# Fitting a minibinder to Thermococcus phosphoserine phosphatase

The binder covers a surface of Thermococcus phosphoserine phosphatase made of an exposed strand edge and a neighbouring hydrophobic patch, bordered by helices bearing charged side chains.

Target sequence: MERIAFIDIEGTLTEYEFWNEIANYVEKGNEIRELLYNGLRGEIDWFEGFMKRIELIKGVDKKLILKASQKLELQPQARELVELLKSEGFYVVLVSGGFKEVVKKALTYTNANMLIANKLLFKDGKVCGVYLSFRSKDEILDRFSAERSFVLAIGDGSNDIPMFKRANVSIAVGNNKKAIEHADFNANNLDELIKLVSEVLENGVEIRRGYALPQEGTLETP

Starting minibinder, 65 residues: MRRKRLSREERIRLLREGQELLERWEREVDRAIEDAIETGGNLVVVAASDSLLTQAISIFVRVIR

Predicted structure:
């Protein structure tokens, strides 16, 4: 049985959030922050809020986007987490609603197997649009045919709930109330997350915990 | 029926095939982006076909243990 981990980046493997950072450089920054937080808390539709934030940065100079993106730093524990998962036979997929140019260092730093992210588009050096890899994260799990695999999902916000619902095991990181309510487990930080993952994998988490897969395919151990 | 084990040579071949599919997919995405930007409009939104990506993913998942 294949093992696949889907891990959010911003807010999960980082303290950094691109939208908070770019908000420091643009006139409509407070509106951007409001849309971000309401979306993360589940108070507005995540995708609608995301598209409104894109609209608010239309025409922003690429140099400002790059300046904001340079502030992203991965926590050292992010590499440790990915190494642990790979040593346990997981194919590790980083799934971000953020932008590839902003988050691509996460792939290199953690040595994950794949990164799936959106892309910010530029014309004449200014933001003109977006390339969407997905509208909701569960679309990514569908592409992996994840129903035939053991799926671990890790994230921090309401936008991660769609992948939590498709996972065999889901872990919310941090203190987002709505994400925690829809996850099987919660860790306050990456150090606790690594310990929790180690315990779950060593103890052989059982599907009988009352949050079985939405649709169980044939899940067989070799 | 038990799943057939992959030889080392077959794993290498499949990894190469998956990589070629990813490269083709990236070219299709780049083309779609270029076409959309050139056409223009108030806000450019692109969602390219991911059939090639799905095929590559199925190969990569198959070759992991």
């Amino acid at each position: 049985m294949e093992r696949i981990a889907f891990i959010d980046i911003e807010g999960t493997l980082t303290e950094y959030e691109f939208w908070n950072e770019i908000a420091n450089y643009v006139e409509k920054g407070n509106e951007i922050r409001e849309l971000l937080y309401n979306g993360l808390r589940g108070e507005i539709d995540w995708f609608e809020g995301f598209m409104k934030r894109i609209e608010l940065i239309k025409g922003v100079d690429k140099k400002l986007i790059l300046k904001a993106s340079q502030k992203l730093e991965l926590q050292p524990q992010a590499r440790e987490l990915v190494e642990l998962l790979k040593s346990e036979g997981f194919y590790v997929v980083l799934v971000s609603g953020g932008f590839k140019e902003v988050v691509k260092k996460a792939l290199t730093y953690t040595n994950a197997n794949m990164l799936i992210a959106n892309k910010l588009l530029f014309k004449d050096g200014k933001v003109c649009g977006v390339y969407l890899s997905f509208r909701s994260k569960d679309e990514i799990l569908d592409r992996f045919s994840a129903e035939r695999s053991f799926v671990l999902a890790i994230g921090d916000g309401s936008n991660d709930i769609p992948m939590f619902k498709r996972a065999n095991v889901s872990i919310a990181v941090g203190n987002n109330k709505k994400a925690i309510e829809h996850a099987d487990f919660n860790a306050n930080n990456l150090d606790e997350l690594i310990k929790l993952v180690s315990e779950v994998l060593e103890n052989g988490v059982e599907i009988r915990r009352g949050y079985a897969l939405p649709q169980e395919g044939t899940l067989e151990t070799p | 029926m038990r799943r057939k084990r992959l030889s080392r040579e077959e794993r290498i071949r499949l990894l190469r095939e998956g990589q070629e599919l990813l490269e083709r997919w990236e070219r299709e995405v780049d083309r779609a982006i270029e076409d959309a930007i050139e056409t223009g409009g108030n806000l450019v939104v692109v969602a390219a076909s991911d059939s090639l990506l799905t095929q590559a993913i199925s190969i990569f998942v198959r070759v992991i243990r």

At the start, the binder's strand pairs with the target's backbone at C128, V130 and L132. Its first helix leans on target L121 and Y131, while its second lies across target Y91, M114 and F144. All structures here, and all verdicts on whether a mutation strengthens, weakens or maintains binding, are computed rather than measured.

## Around target Y131

What happens when the starting design receives R3→A/V46→A?

Result: The pair is expected to hurt, so the starting design remains the current lead. Binder R3, in a loop, only grazes target E2, whereas V46, in the strand, forms backbone hydrogen bonds with target V130 and L132 and rests against Y131. Lost packing at position 46 is a plausible cause, but the design has no reliable modelled pose and neither mutation is tested alone.

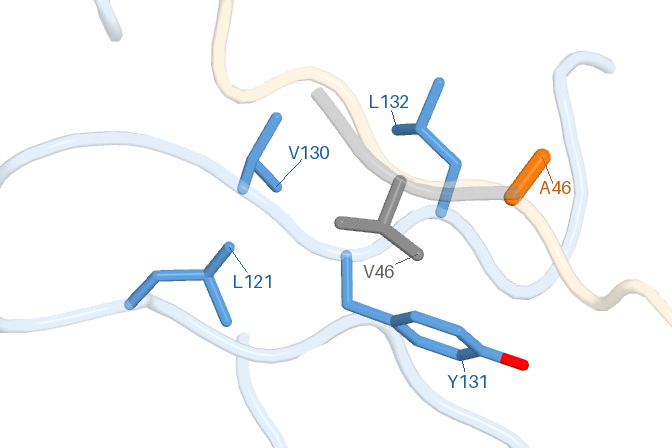
V46→A near target L121, V130, Y131 and L132, with the old side chain gray, the new one orange and target residues blue. These views use one predicted model apiece and draw its polar contacts as dashes; a bond that most other predictions lack is treated as absent in the text.

How does V29→A, in the first helix, fare?

Result: This mutation is expected to hurt and is dropped. Binder V29 also presses against target Y131. The design cannot be placed with confidence, but alanine is probably too short to cover that ring.

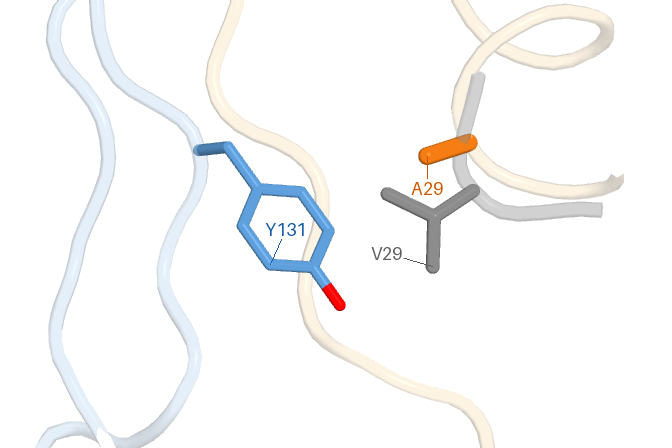
V29→A beside target Y131, with the variant laid onto the earlier design's pose.

## The patch around target Y91

What does F60→W do in the second helix?

Result: Tryptophan is expected to hurt here. Binder F60 lies against target Y91 and M114. The larger indole ring may fit poorly beside them, although no dependable pose is available to show it.

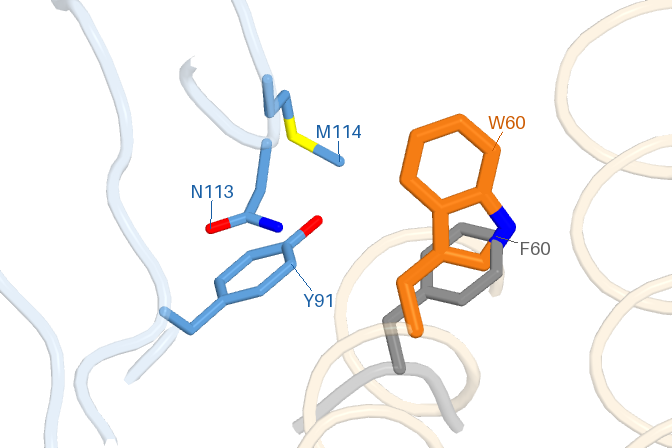
F60→W with target Y91, N113 and M114.

And I57→W, a turn earlier in that helix?

Result: It too is expected to hurt, and the current lead stands. Binder I57 nestles against target M114 and F144. Tryptophan's placement is uncertain, but a broad, rigid ring may crowd a space that suits a compact, branched side chain.

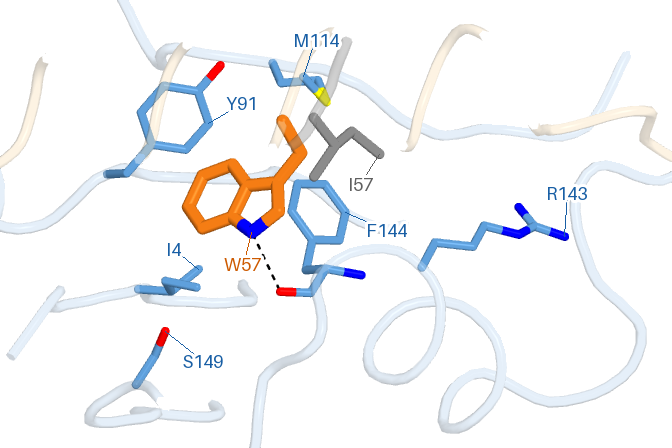
I57→W among target I4, Y91, M114, R143, F144 and S149.

## The strand and its approach loop

What follows from V46→I in the strand?

Result: The change is expected to hurt badly. Isoleucine favors strands and could in principle retain valine's backbone bonds to target V130 and L132, yet no trustworthy pose emerges. One inference is that the space beside target Y131 has little room for an extra carbon.

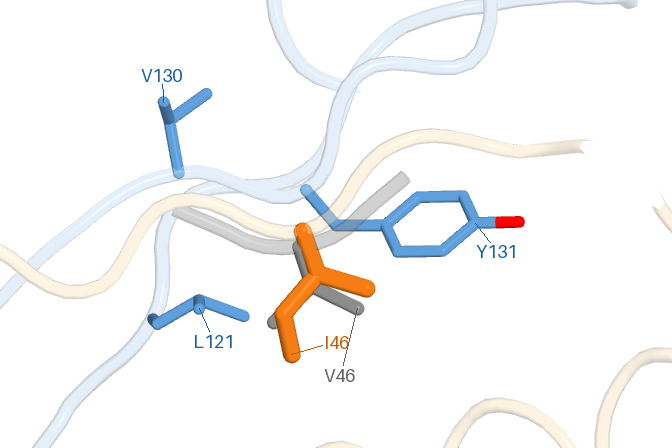
V46→I with target L121, V130 and Y131.

How does the loop before the strand respond to L43→Y?

Result: This design is expected to hurt binding severely and is also set aside. Binder L43 makes nonpolar contact with target I54 and G129. Tyrosine may put its hydroxyl where it finds no partner, but without a credible pose the contacts cannot explain the loss.

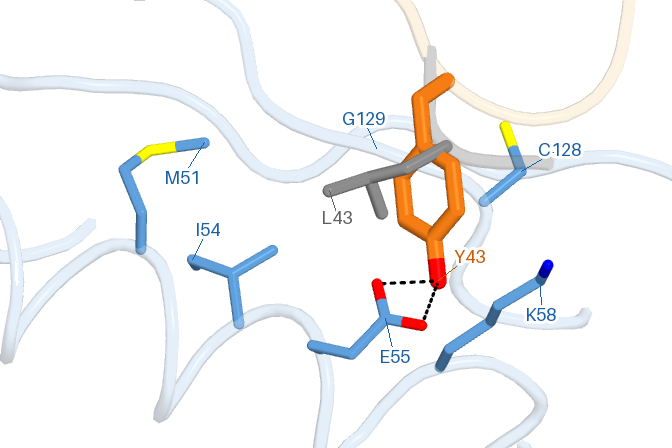
L43→Y near target M51, I54, E55, K58, C128 and G129.

## Around target F144

What is the effect of T54→L in the second helix?

Result: Leucine is expected to help greatly, and this design becomes the current lead. Binder T54 only brushes target R143, whereas L54 settles against both R143 and F144. Leucine suits a helix better than threonine and can cover both an aromatic ring and arginine's hydrocarbon stem, which may explain the gain.

Other contacts shift too. Binder L22 reaches target M114, binder I57 meets target Y91, and binder S58 hydrogen-bonds to target E147. Meanwhile, binder V44 stops packing against target C128, and binder D50 loses its packing and salt bridge with target R143.

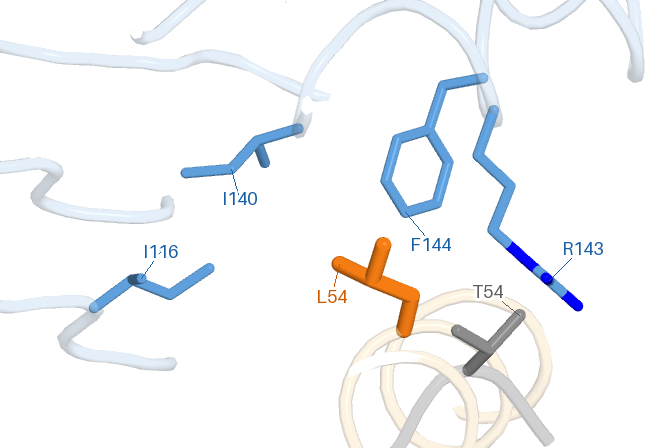
T54→L with target I116, I140, R143 and F144.

With L54 in place, what does V61→Q do farther along the helix?

Result: It is expected to hurt a great deal, so valine stays. Binder V61 sits against target E2, I4 and Y91. Glutamine's position is unresolved, but its longer, polar side chain probably suits this largely nonpolar contact poorly.

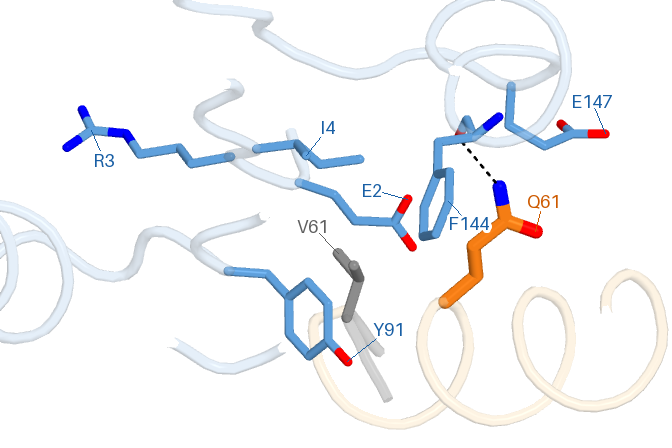
V61→Q among target E2, R3, I4, Y91, F144 and E147.

## The loop facing target I54

What comes of L43→W?

Result: This mutation is expected to help and joins L54 in the current lead. Just before the change, binder L43 makes a backbone hydrogen bond with target V130. W43 instead spreads over target I54, E55, K58, C128 and G129, and binder V45 gains contact with target M51.

The broad indole seems to bridge the target's helix and strand. Bulk alone is therefore an unlikely explanation for tyrosine's result, though tyrosine was tried before T54→L and the comparison is imperfect.

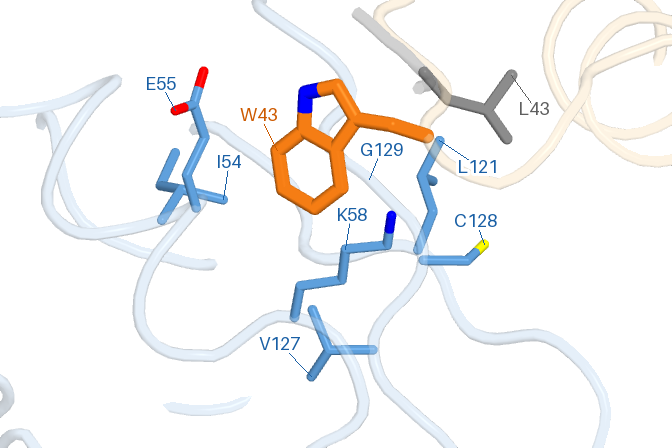
L43→W with target I54, E55, K58, L121, V127, C128 and G129.

## The middle of the second helix

How does I57→L compare with the current lead?

Result: The swap is expected to hurt, and isoleucine is retained. Binder L57 keeps isoleucine's contacts with target Y91, M114 and F144 and adds I4 and V93, but binder L22 loses target M114. Touching more residues need not mean fitting better. Together with I57→W, this suggests that isoleucine's particular shape matters.

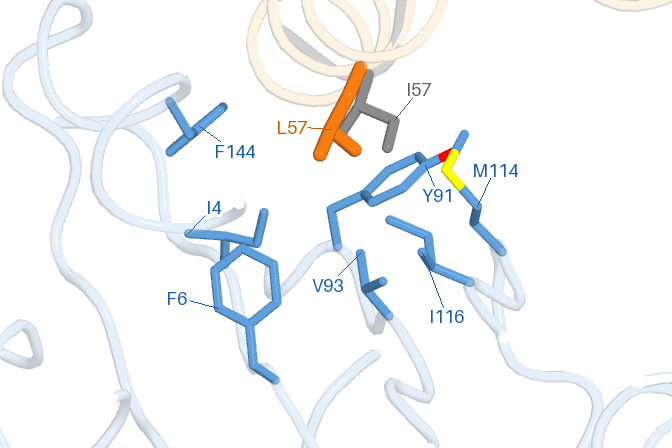
I57→L among target I4, F6, Y91, V93, M114, I116 and F144.

## The rim of the interface

What does D30→N do in the first helix?

Result: Predicted binding is about the same, and the mutation is not kept. Binder D30 has no consistent target partner, and N30 merely skims target K119, so the charge here probably matters little.

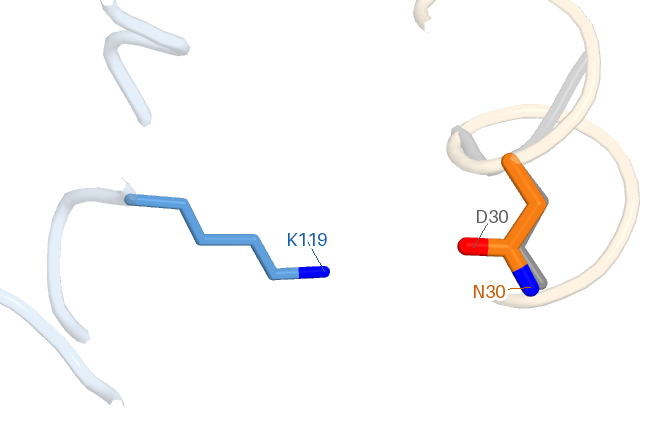
D30→N beside target K119.

What about A47→E/D50→N, in the strand and second helix respectively?

Result: Together they are expected to help, and both enter the current lead. Binder A47 hardly reaches target L132, while E47 lies against it and forms a salt bridge with target R135. Binder D50 by now only grazes target Y131 and S133, while N50 hydrogen-bonds to the S133 backbone. Binder N42 also gains packing with target K58, and binder S58 a hydrogen bond to target R143.

Glutamate offers reach and a complementary charge, and asparagine can donate hydrogen bonds as charged aspartate cannot. Either or both could account for the gain.

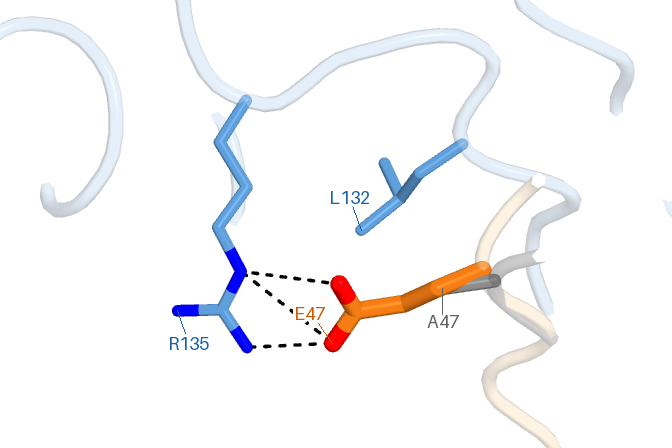
A47→E with target L132 and R135.

How does N42→D fare in the loop before the strand?

Result: It is expected neither to help nor to hurt appreciably, so N42 stays. Both side chains rest against target K58, and aspartate adds a salt bridge. The cost of drawing charged groups away from water may offset their attraction.

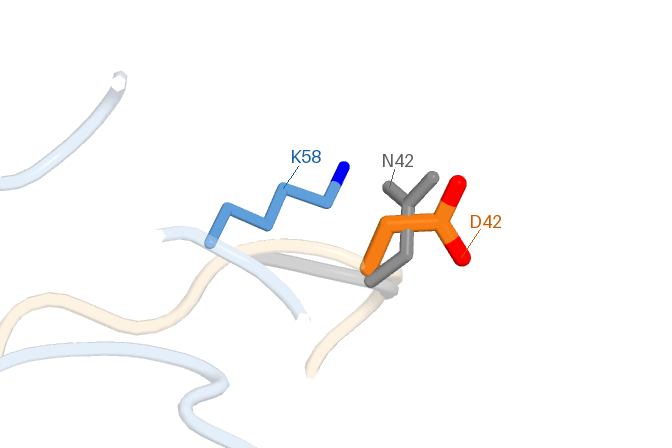
N42→D beside target K58.

What happens with F60→Y in the second helix?

Result: Binding is expected to hold roughly steady, and F60 remains. Either ring leans on target Y91. Given the earlier tryptophan design, the site seems to tolerate an added hydroxyl more readily than a larger ring system.

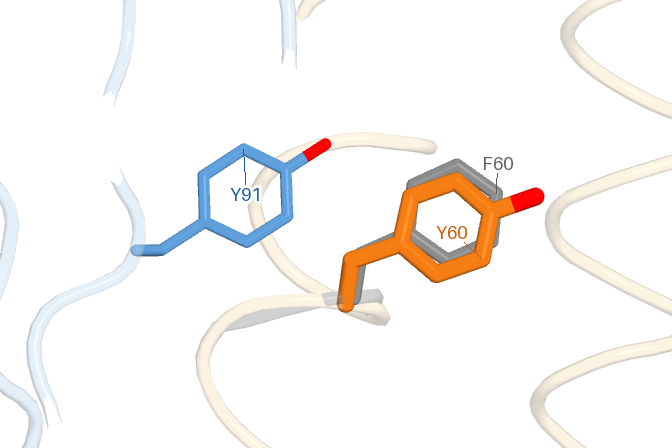
F60→Y beside target Y91.

What is the effect of M1→V/S58→A, at the binder's N-terminus and in its second helix?

Result: Little change in binding is predicted, and neither mutation is carried forward. Binder M1 has no stable contact, and V1 just brushes target R148. Binder A58 gives up serine's hydrogen bonds to target R143 and E147, touching those residues and F144 only lightly. Elsewhere, binder W43 gains target V127 and binder R65 loses target M1. The serine's bonds appear dispensable, though the paired changes could mask each other.

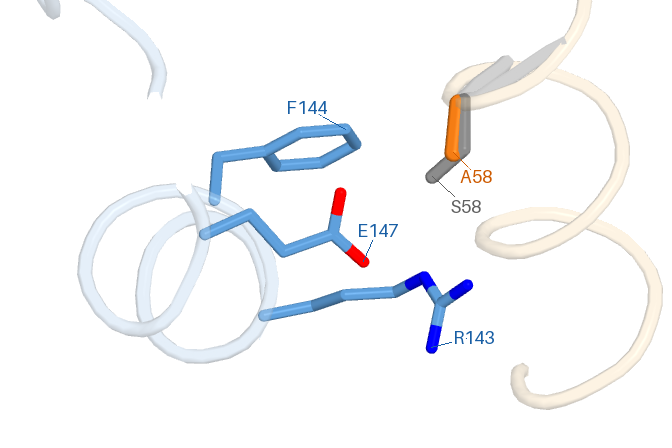
S58→A with target R143, F144 and E147.

## The whole interface

The best design overall carries L43→W/A47→E/D50→N/T54→L. Relative to the start, these mutations together are expected to help greatly, and the interface is modelled with confidence.

Final sequence: MRRKRLSREERIRLLREGQELLERWEREVDRAIEDAIETGGNWVVVEASNSLLLQAISIFVRVIR

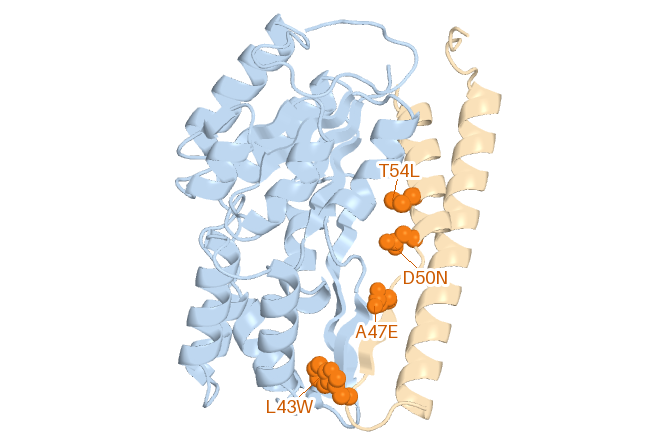
The final complex, with the target pale blue, the binder pale orange and side chains that differ from the start as orange spheres.

The predictions favor a binder strand paired with target C128, V130 and L132, with valines at binder positions 29 and 46 against target Y131. Before the strand, they favor tryptophan at binder position 43, spanning the target's helix and strand. At its far end, they favor binder E47 and N50 as a pair, engaging target R135 and the S133 backbone.

Along the binder's second helix, the preference is for closely fitted hydrophobic side chains: leucine at 54 against target R143 and F144, isoleucine at 57 against target Y91, M114 and F144, phenylalanine or tyrosine at 60, and valine at 61. Polar changes at binder positions 30 and 42 offer no clear predicted benefit. The binder substitutions to avoid, on these predictions, are alanine at 29, tyrosine at 43, isoleucine and possibly alanine at 46, leucine or tryptophan at 57, tryptophan at 60 and glutamine at 61.